# A nanobody against thioredoxin

The target is thioredoxin from Lipacirellula limnantheis.

Target sequence: MSPEVTAASFPNLVEGGEPLAIHFWAEWDRVDRDMDKNIQLIAPRLKGWVSFYAADVDRPENIDWCKSLNVVSIPCLIVFVNGLRTRHIIGLGDEKELTQKILHGLCSAPTMQRPWWKFW

Starting nanobody (VHH), numbered sequentially rather than by an antibody scheme: QVQLVESGGGLVQAGGSLRLSCAASGSISGIYRMGWYRQAPGKQRELVAVIFTSGLIYYADSVEGRSTISSDNAKNTVYLQLSSLKPEDTAVYYCNARKISPSDPTLYYEYWGQGTQVTVSS

Co-folded model of the target and the binder:
Amino acid sequence: MSPEVTAASFPNLVEGGEPLAIHFWAEWDRVDRDMDKNIQLIAPRLKGWVSFYAADVDRPENIDWCKSLNVVSIPCLIVFVNGLRTRHIIGLGDEKELTQKILHGLCSAPTMQRPWWKFW
Amino acid sequence: QVQLVESGGGLVQAGGSLRLSCAASGSISGIYRMGWYRQAPGKQRELVAVIFTSGLIYYADSVEGRSTISSDNAKNTVYLQLSSLKPEDTAVYYCNARKISPSDPTLYYEYWGQGTQVTVSS
């Protein structure tokens, strides 16, 4: 699995400035194991372009954060550039399809939205 | 403490439908996840469906497309609608809830109902 991120640690990762790809998963979802395999194959090829992290949707401290991101189905992967969501990838695809979607998220103009942690 | 009471089980013919209900009572503030597990004779208890206060819904492969989990927050009740029932769905169905610890948001308490029998005849 990619390194863990939580609602509490996410703002610090955003401040690091590198684009983020966050895999939202749960231990009891078998399909998430296949998503993780694809990510582990992809991550070395995208080193320097995006950092991969994993967020456990079953952790109670992540519930409000997942709600703010509209995480309603797993597996999913959310791409962030400058703290703004640029792609929300739902479901399992093959390695090539996932790579193309991540690259699209890295190259897309960000939609205007405020990061959830800035509304405190 | 949280109490969970299941209802709606019974005998049904294959191809039929049932709606299971789970009413939560007691100290229910902080429940962030409710769901259904089942245990067939000689098998381990397995997750069937779960609904989170985040809006996340999950179904096990064995019931996806044949089940719907929903909640009625006014009644603190979660429902599992099962359709196109098969003899393989015969099991005791258990309601489950998880409540965030008030002292540590990384911890949770887990609660189980007594179970309700679903029997699907051919």
């Amino acid at each position: 699995m990619s390194p863990e991120v939580t609602a509490a640690s996410f703002p610090n990762l955003v401040e690091g400035g590198e684009p983020l790809a966050i895999h939202f998963w749960a231990e009891w979802d078998r399909v998430d194991r296949d998503m993780d395999k694809n990510i582990q194959l992809i991550a070395p090829r995208l080193k320097g372009w995006v950092s991969f992290y994993a967020a456990d949707v079953d952790r109670p401290e992540n519930i409000d954060w997942c709600k703010s991101l509209n995480v309603v189905s797993i597996p999913c992967l959310i791409v962030f550039v400058n703290g703004l969501r640029t792609r929300h990838i739902i479901g399992l695809g093959d390695e090539k399809e996932l790579t193309q979607k991540i690259l699209h998220g890295l190259c897309s103009a960000p939609t205007m939205q405020r990061p959830w942690w800035k509304f405190w | 403490q949280v109490q969970l009471v299941e209802s709606g089980g019974g005998l049904v013919q294959a191809g039929g439908s049932l709606r299971l209900s789970c009413a939560a009572s007691g100290s229910i503030s902080g429940i962030y996840r409710m769901g259904w597990y089942r245990q067939a004779p000689g098998k381990q208890r397995e997750l069937v469906a779960v609904i989170f206060t985040s809006g996340l819904i999950y179904y096990a492969d064995s019931v996806e497309g044949r089940s719907t989990i929903s909640s009625d927050n006014a009644k603190n009740t979660v429902y599992l609608q099962l359709s196109s029932l098969k003899p393989e769905d015969t099991a005791v169905y258990y309601c489950n809830a998880r409540k965030i610890s008030p002292s540590d948001p990384t911890l949770y308490y887990e609660y189980w109902g007594q179970g309700t029998q679903v029997t699907v005849s051919s």

Every structure and ranking here expresses a computational model's view of the interface, and none is a laboratory measurement.

## The CDR2 loop

The first mutant changes the binder's S to R at position 54 and L to I at position 56, and it ranks far lower than the starting design. In that parent sequence, S54 rests against the target's helical I63 and K67, while L56 lies among target loop residues V57, V72, S73 and I74. The mutant cannot be placed reliably on the target. Arginine may be too long for the serine's niche, or the β-branched isoleucine may fit the loop surface poorly, but the effects cannot be separated.

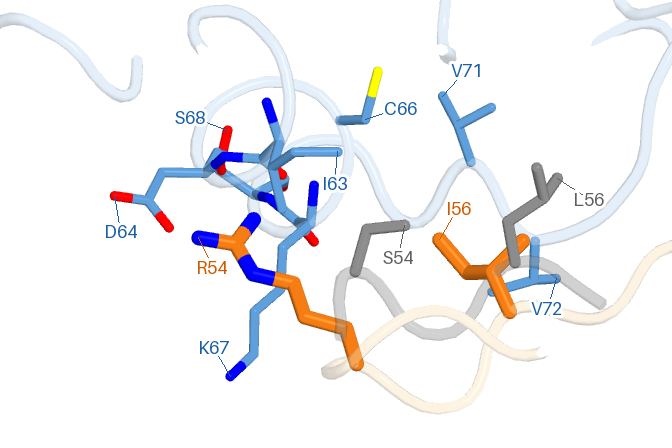
Replacements S to R at 54 and L to I at 56 are overlaid on the parent pose, with old side chains gray, new ones orange, and target I63, D64, C66, K67, S68, V71 and V72 blue. Only one of the repeated predictions is pictured each time, with dashes for its possible hydrogen bonds; the text goes by what most predictions agree on, which may be fewer bonds.

## CDR3 and the target helix

With I to R at position 100 and L to G at position 107, the design ranks higher and becomes the parent sequence. Binder I100 lay against target P60, whereas R100 reaches along target I63 and forms a salt bridge with D64. Arginine suits such a surface, offering a nonpolar stem and a positive tip. Binder position 107 only grazes P60 before and after, and a backbone hydrogen bond appears between binder I57 and target V72. The salt bridge is a plausible source of the gain, though this pair does not isolate it.

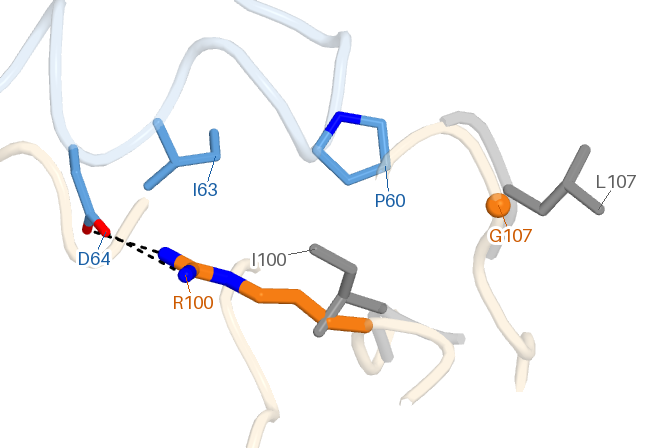
Replacements I to R at 100 and L to G at 107 appear with target P60, I63 and D64.

Changing R back to I at position 100, together with S to R at position 103, lowers the ranking. The bridge to target D64 disappears, and isoleucine only brushes P60. Neither residue at binder position 103 keeps a lasting contact, so the lost charge pair is the likelier cause.

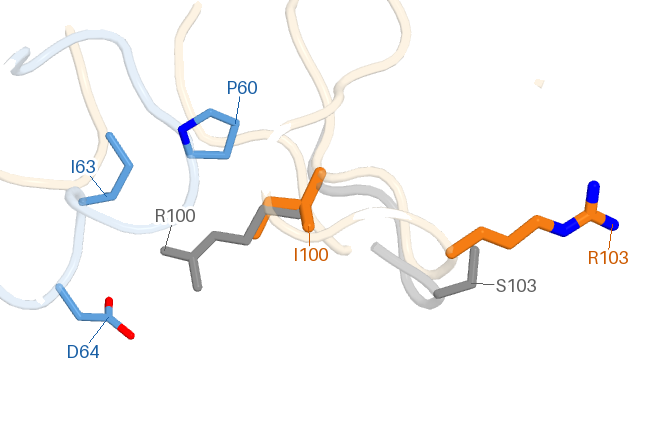
Replacements R to I at 100 and S to R at 103 appear with target P60, I63 and D64.

## Contacts around target D58, E61 and I63

The single replacement of F to L at position 52 ranks higher and is carried forward. The binder's phenylalanine touched target W28, D58 and I63, of which leucine keeps only I63. Binder R33 now lies against its salt-bridge partner, target D58. Meanwhile, binder L56 loses target S73, and the backbone hydrogen bonds from binder I57 to target V72 and binder P105 to target E61 drop out. The smaller side chain may let R33 settle better, but with these losses the contacts do not fully explain the gain.

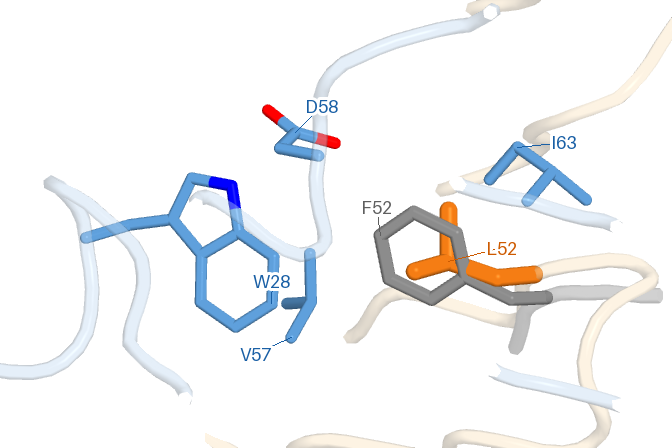
The F to L replacement at 52 is shown with target W28, V57, D58 and I63.

A mutant with T to A at position 106 ranks about level with the parent sequence, which is retained. Threonine rested on target E61, while alanine only skims R59, P60 and E61. The backbone hydrogen bond from binder P105 to E61 returns, perhaps offsetting the lighter side-chain contact.

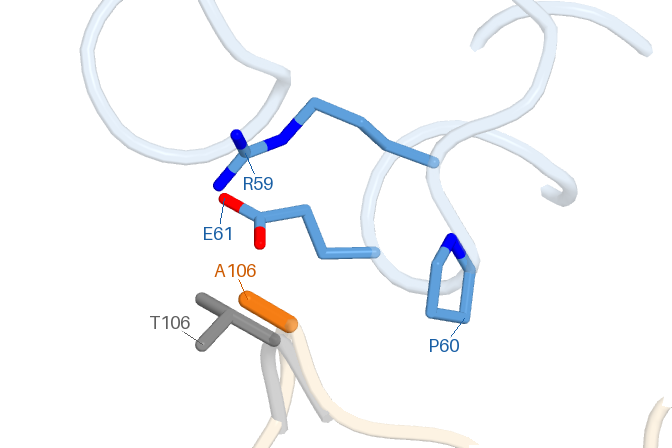
The T to A replacement at 106 is shown with target R59, P60 and E61.

Combining R to H at position 33 with S to G at position 54 sends the ranking far lower. In the parent sequence, R33 pairs with target D58, and S54 fits against target I63, C66 and K67. The mutant docks differently, with H33 against target C107 and G54 lacking a consistent partner. Histidine is shorter than arginine and mostly neutral, so it probably cannot replace the charge pair, although glycine may also loosen CDR2.

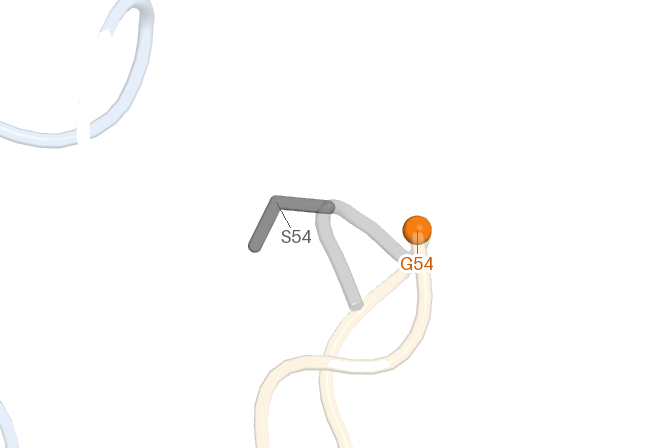
The S to G replacement at 54 is shown with the parent binder overlaid on the mutant's pose.

## CDR2 beside the target loops

Next come L to F at position 52 and L to M at position 56, which together rank far lower. The binder's L52 met target I63, and its L56 met target W28, V57, V72 and I74; the mutant has no dependable placement. Phenylalanine at 52 has already ranked below leucine, and flexible methionine may add a penalty by filling the nonpolar patch less snugly.

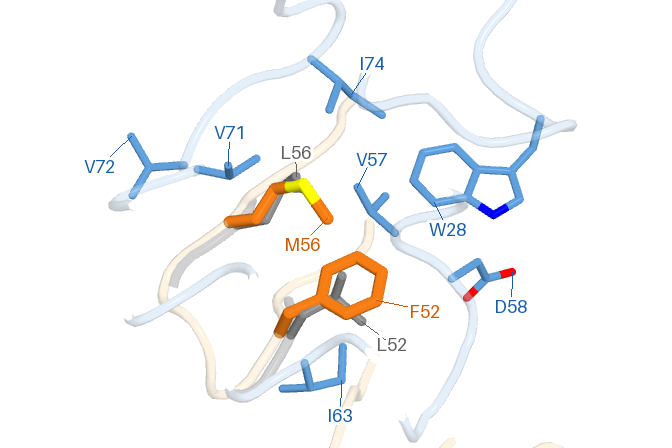
Replacements L to F at 52 and L to M at 56 appear with target W28, V57, D58, I63, V71, V72 and I74.

On its own, I to M at binder position 57 ranks lower. Both side chains make only glancing contact with target V72, so the contacts offer no explanation. One possibility is that isoleucine, which favors extended backbones, better supports the neighboring binder residues.

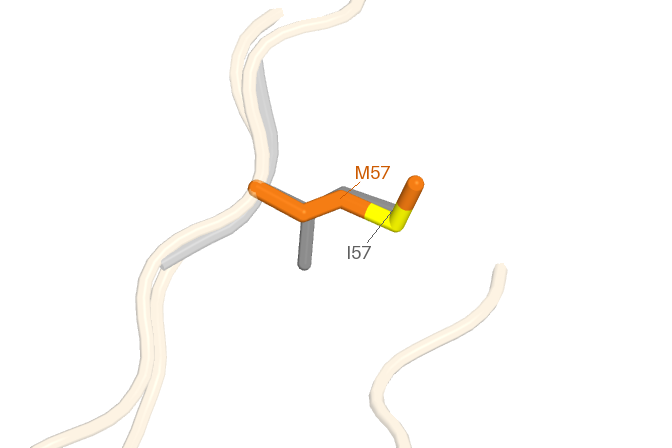
The I to M replacement at binder position 57 is shown close up.

## The target's acidic residues and W28

The ranking falls far lower with R to Y at position 100 and T to G at position 106. Tyrosine lies on target P60 and E61 instead of pairing with D64, and glycine gives up threonine's contact with E61. Binder Y108 gains a hydrogen bond to E61, while binder L52 loses target I63. Since alanine is tolerated at 106, suspicion falls mainly on the missing positive charge, though glycine could also make CDR3 too mobile.

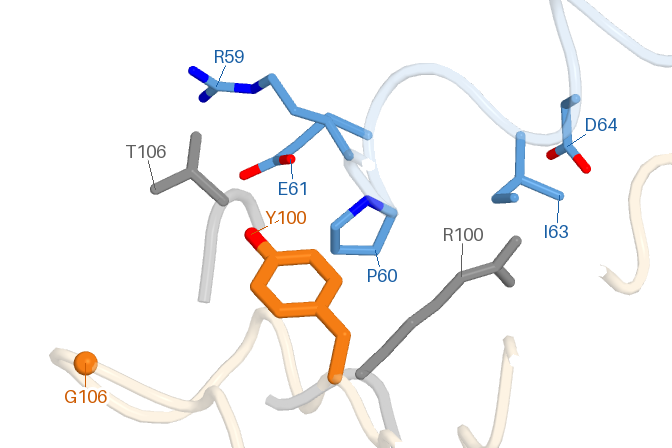
Replacements R to Y at 100 and T to G at 106 appear with target R59, P60, E61, I63 and D64.

A mutant carrying Y to S at position 58 and R to I at position 98 also ranks far lower. Binder Y58 covered target W28 and D29 and hydrogen-bonded to the W28 backbone, while binder R98 formed a salt bridge with target D58. No trustworthy arrangement emerges for the mutant. Serine lacks the broad ring and isoleucine the charge, and either loss could be responsible.

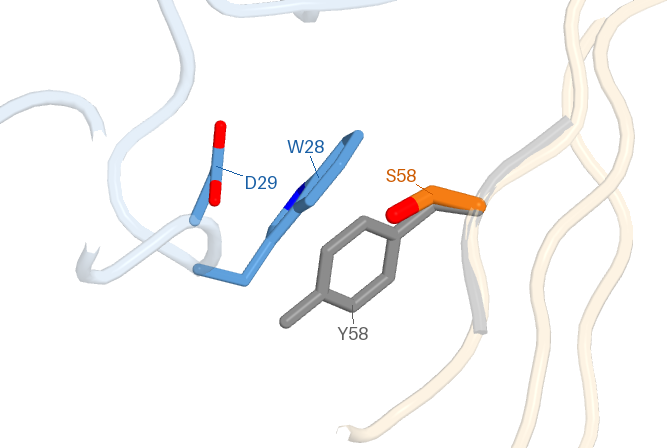
The Y to S replacement at 58 is overlaid on the parent pose beside target W28 and D29.

Made alone, R to F at position 100 ranks far lower. Phenylalanine settles on target P60, the bridge to D64 is gone, and binder T106 loses target E61. This mutant isolates position 100. Isoleucine, tyrosine and phenylalanine all end up near P60 in designs ranked below their arginine counterparts, suggesting that nonpolar contact there cannot substitute for pairing with D64.

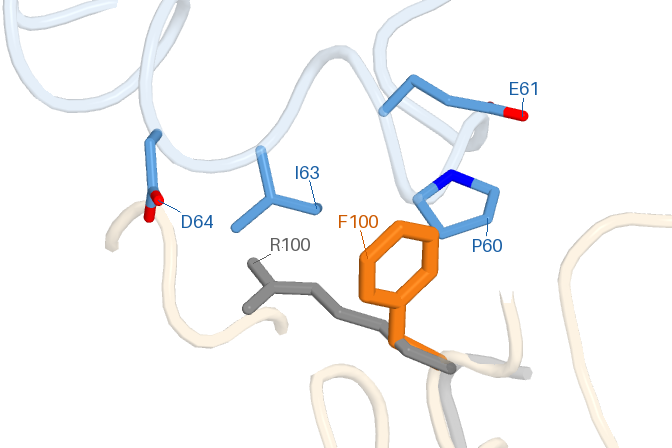
The R to F replacement at 100 is shown with target P60, E61, I63 and D64.

Replacement of Y to W at binder position 58 ranks higher, giving a new parent sequence. Tryptophan still lies against target W28 and D29, but it hydrogen-bonds to D29 where tyrosine bonded to the W28 backbone. The larger indole probably covers this loop better while supplying an NH donor suited to its polar neighbor.

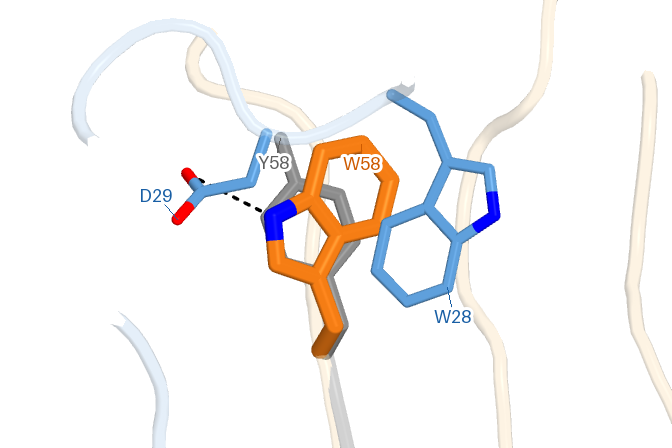
The Y to W replacement at 58 is shown with target W28 and D29.

## Nonpolar contacts of the CDR loops

Pairing L to K at position 56 with P to R at position 105 yields a far lower ranking. Binder L56 sat among target V57, V72 and I74, and the backbone of binder P105 hydrogen-bonded to that of target E61. The mutant's position on the target is uncertain. Burying lysine's charge in a nonpolar patch should be costly, and removing proline may also relax a useful CDR3 shape.

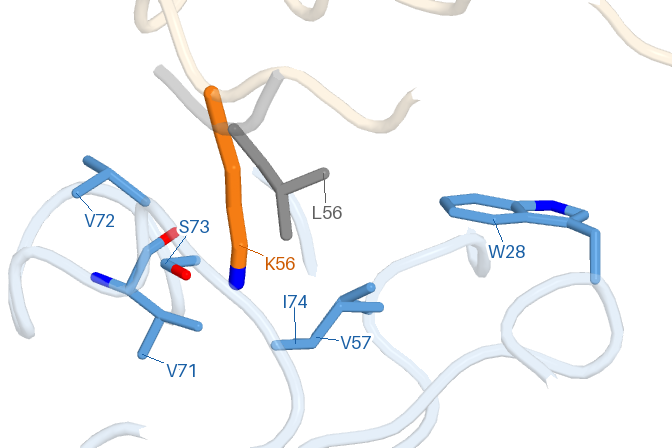
The L to K replacement at 56 is overlaid on the parent pose with target W28, V57, V71, V72, S73 and I74.

With only L to P at position 56, the design again ranks far lower. Proline touches target V71 and V72 but no longer reaches V57 or I74. Binder L52 trades target I63 for W28, and binder W58 gains a hydrogen bond to the W28 backbone. Nonpolar character alone seems insufficient here: proline lacks leucine's reach and may distort the loop.

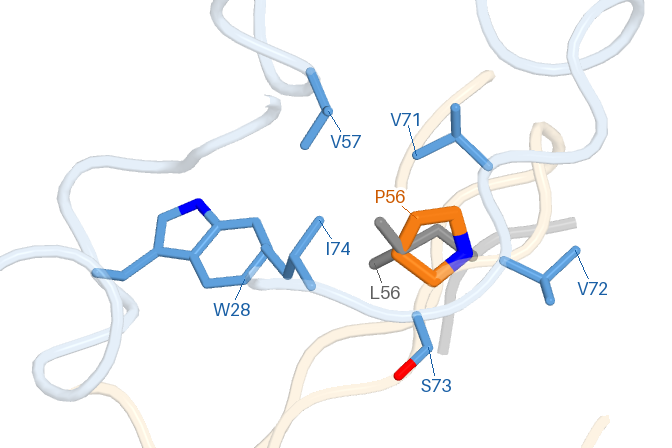
The L to P replacement at 56 is shown with target W28, V57, V71, V72, S73 and I74.

Changing Y to M at position 32 gives a mutant that ranks lower. Methionine keeps tyrosine's partners, target P60 and I63, but binder L52 loses its contact with I63. A flat, rigid ring may sit better against proline and help organize the nearby packing.

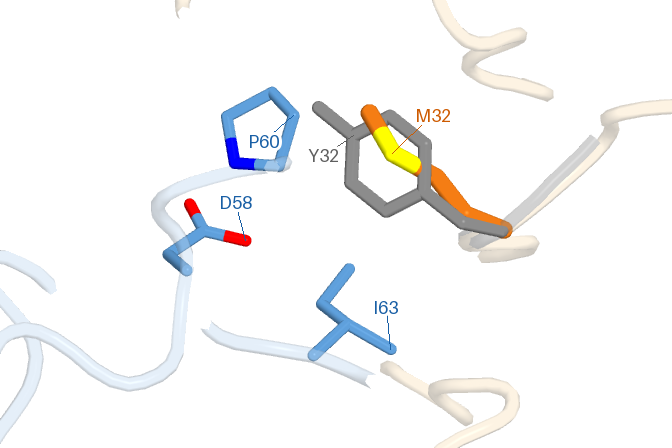
The Y to M replacement at 32 is shown with target D58, P60 and I63.

## The interface as a whole

The best design ranks far higher than the start and has a confidently predicted interface. It carries F to L at position 52, Y to W at position 58, I to R at position 100 and L to G at position 107.

Final sequence: QVQLVESGGGLVQAGGSLRLSCAASGSISGIYRMGWYRQAPGKQRELVAVILTSGLIWYADSVEGRSTISSDNAKNTVYLQLSSLKPEDTAVYYCNARKRSPSDPTGYYEYWGQGTQVTVSS

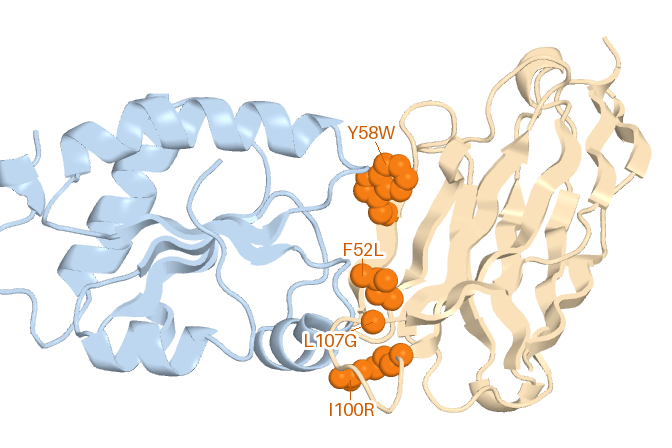
The final complex shows the target in pale blue and the binder in pale orange, with side chains that differ from the start as orange spheres.

The predictions favor a binder that meets this target's aspartates with long, positive side chains: R33 and R98 for target D58, and R100 for target D64. The evidence is clearest at 100, since the others change only in paired replacements.

They also favor closely fitted packing. Binder L52 meets target V57 and I63, and binder L56 meets target V57, V72 and I74. Aromatic rings are preferred at binder position 32, against target P60 and I63, and at 58, where tryptophan covers target W28 and hydrogen-bonds to D29. The small binder S54 appears to suit the target helix, although it is never varied alone. Binder P105, T106 and Y108 line target P60 and E61, and alanine is tolerated at 106.

The modelled rankings argue against removing the interface arginines' charge, putting proline or probably a charged residue at 56, and substituting methionine at 32 or 57. Extra bulk is no general remedy, as the predictions prefer the larger side chain at 58 but the smaller one at 52.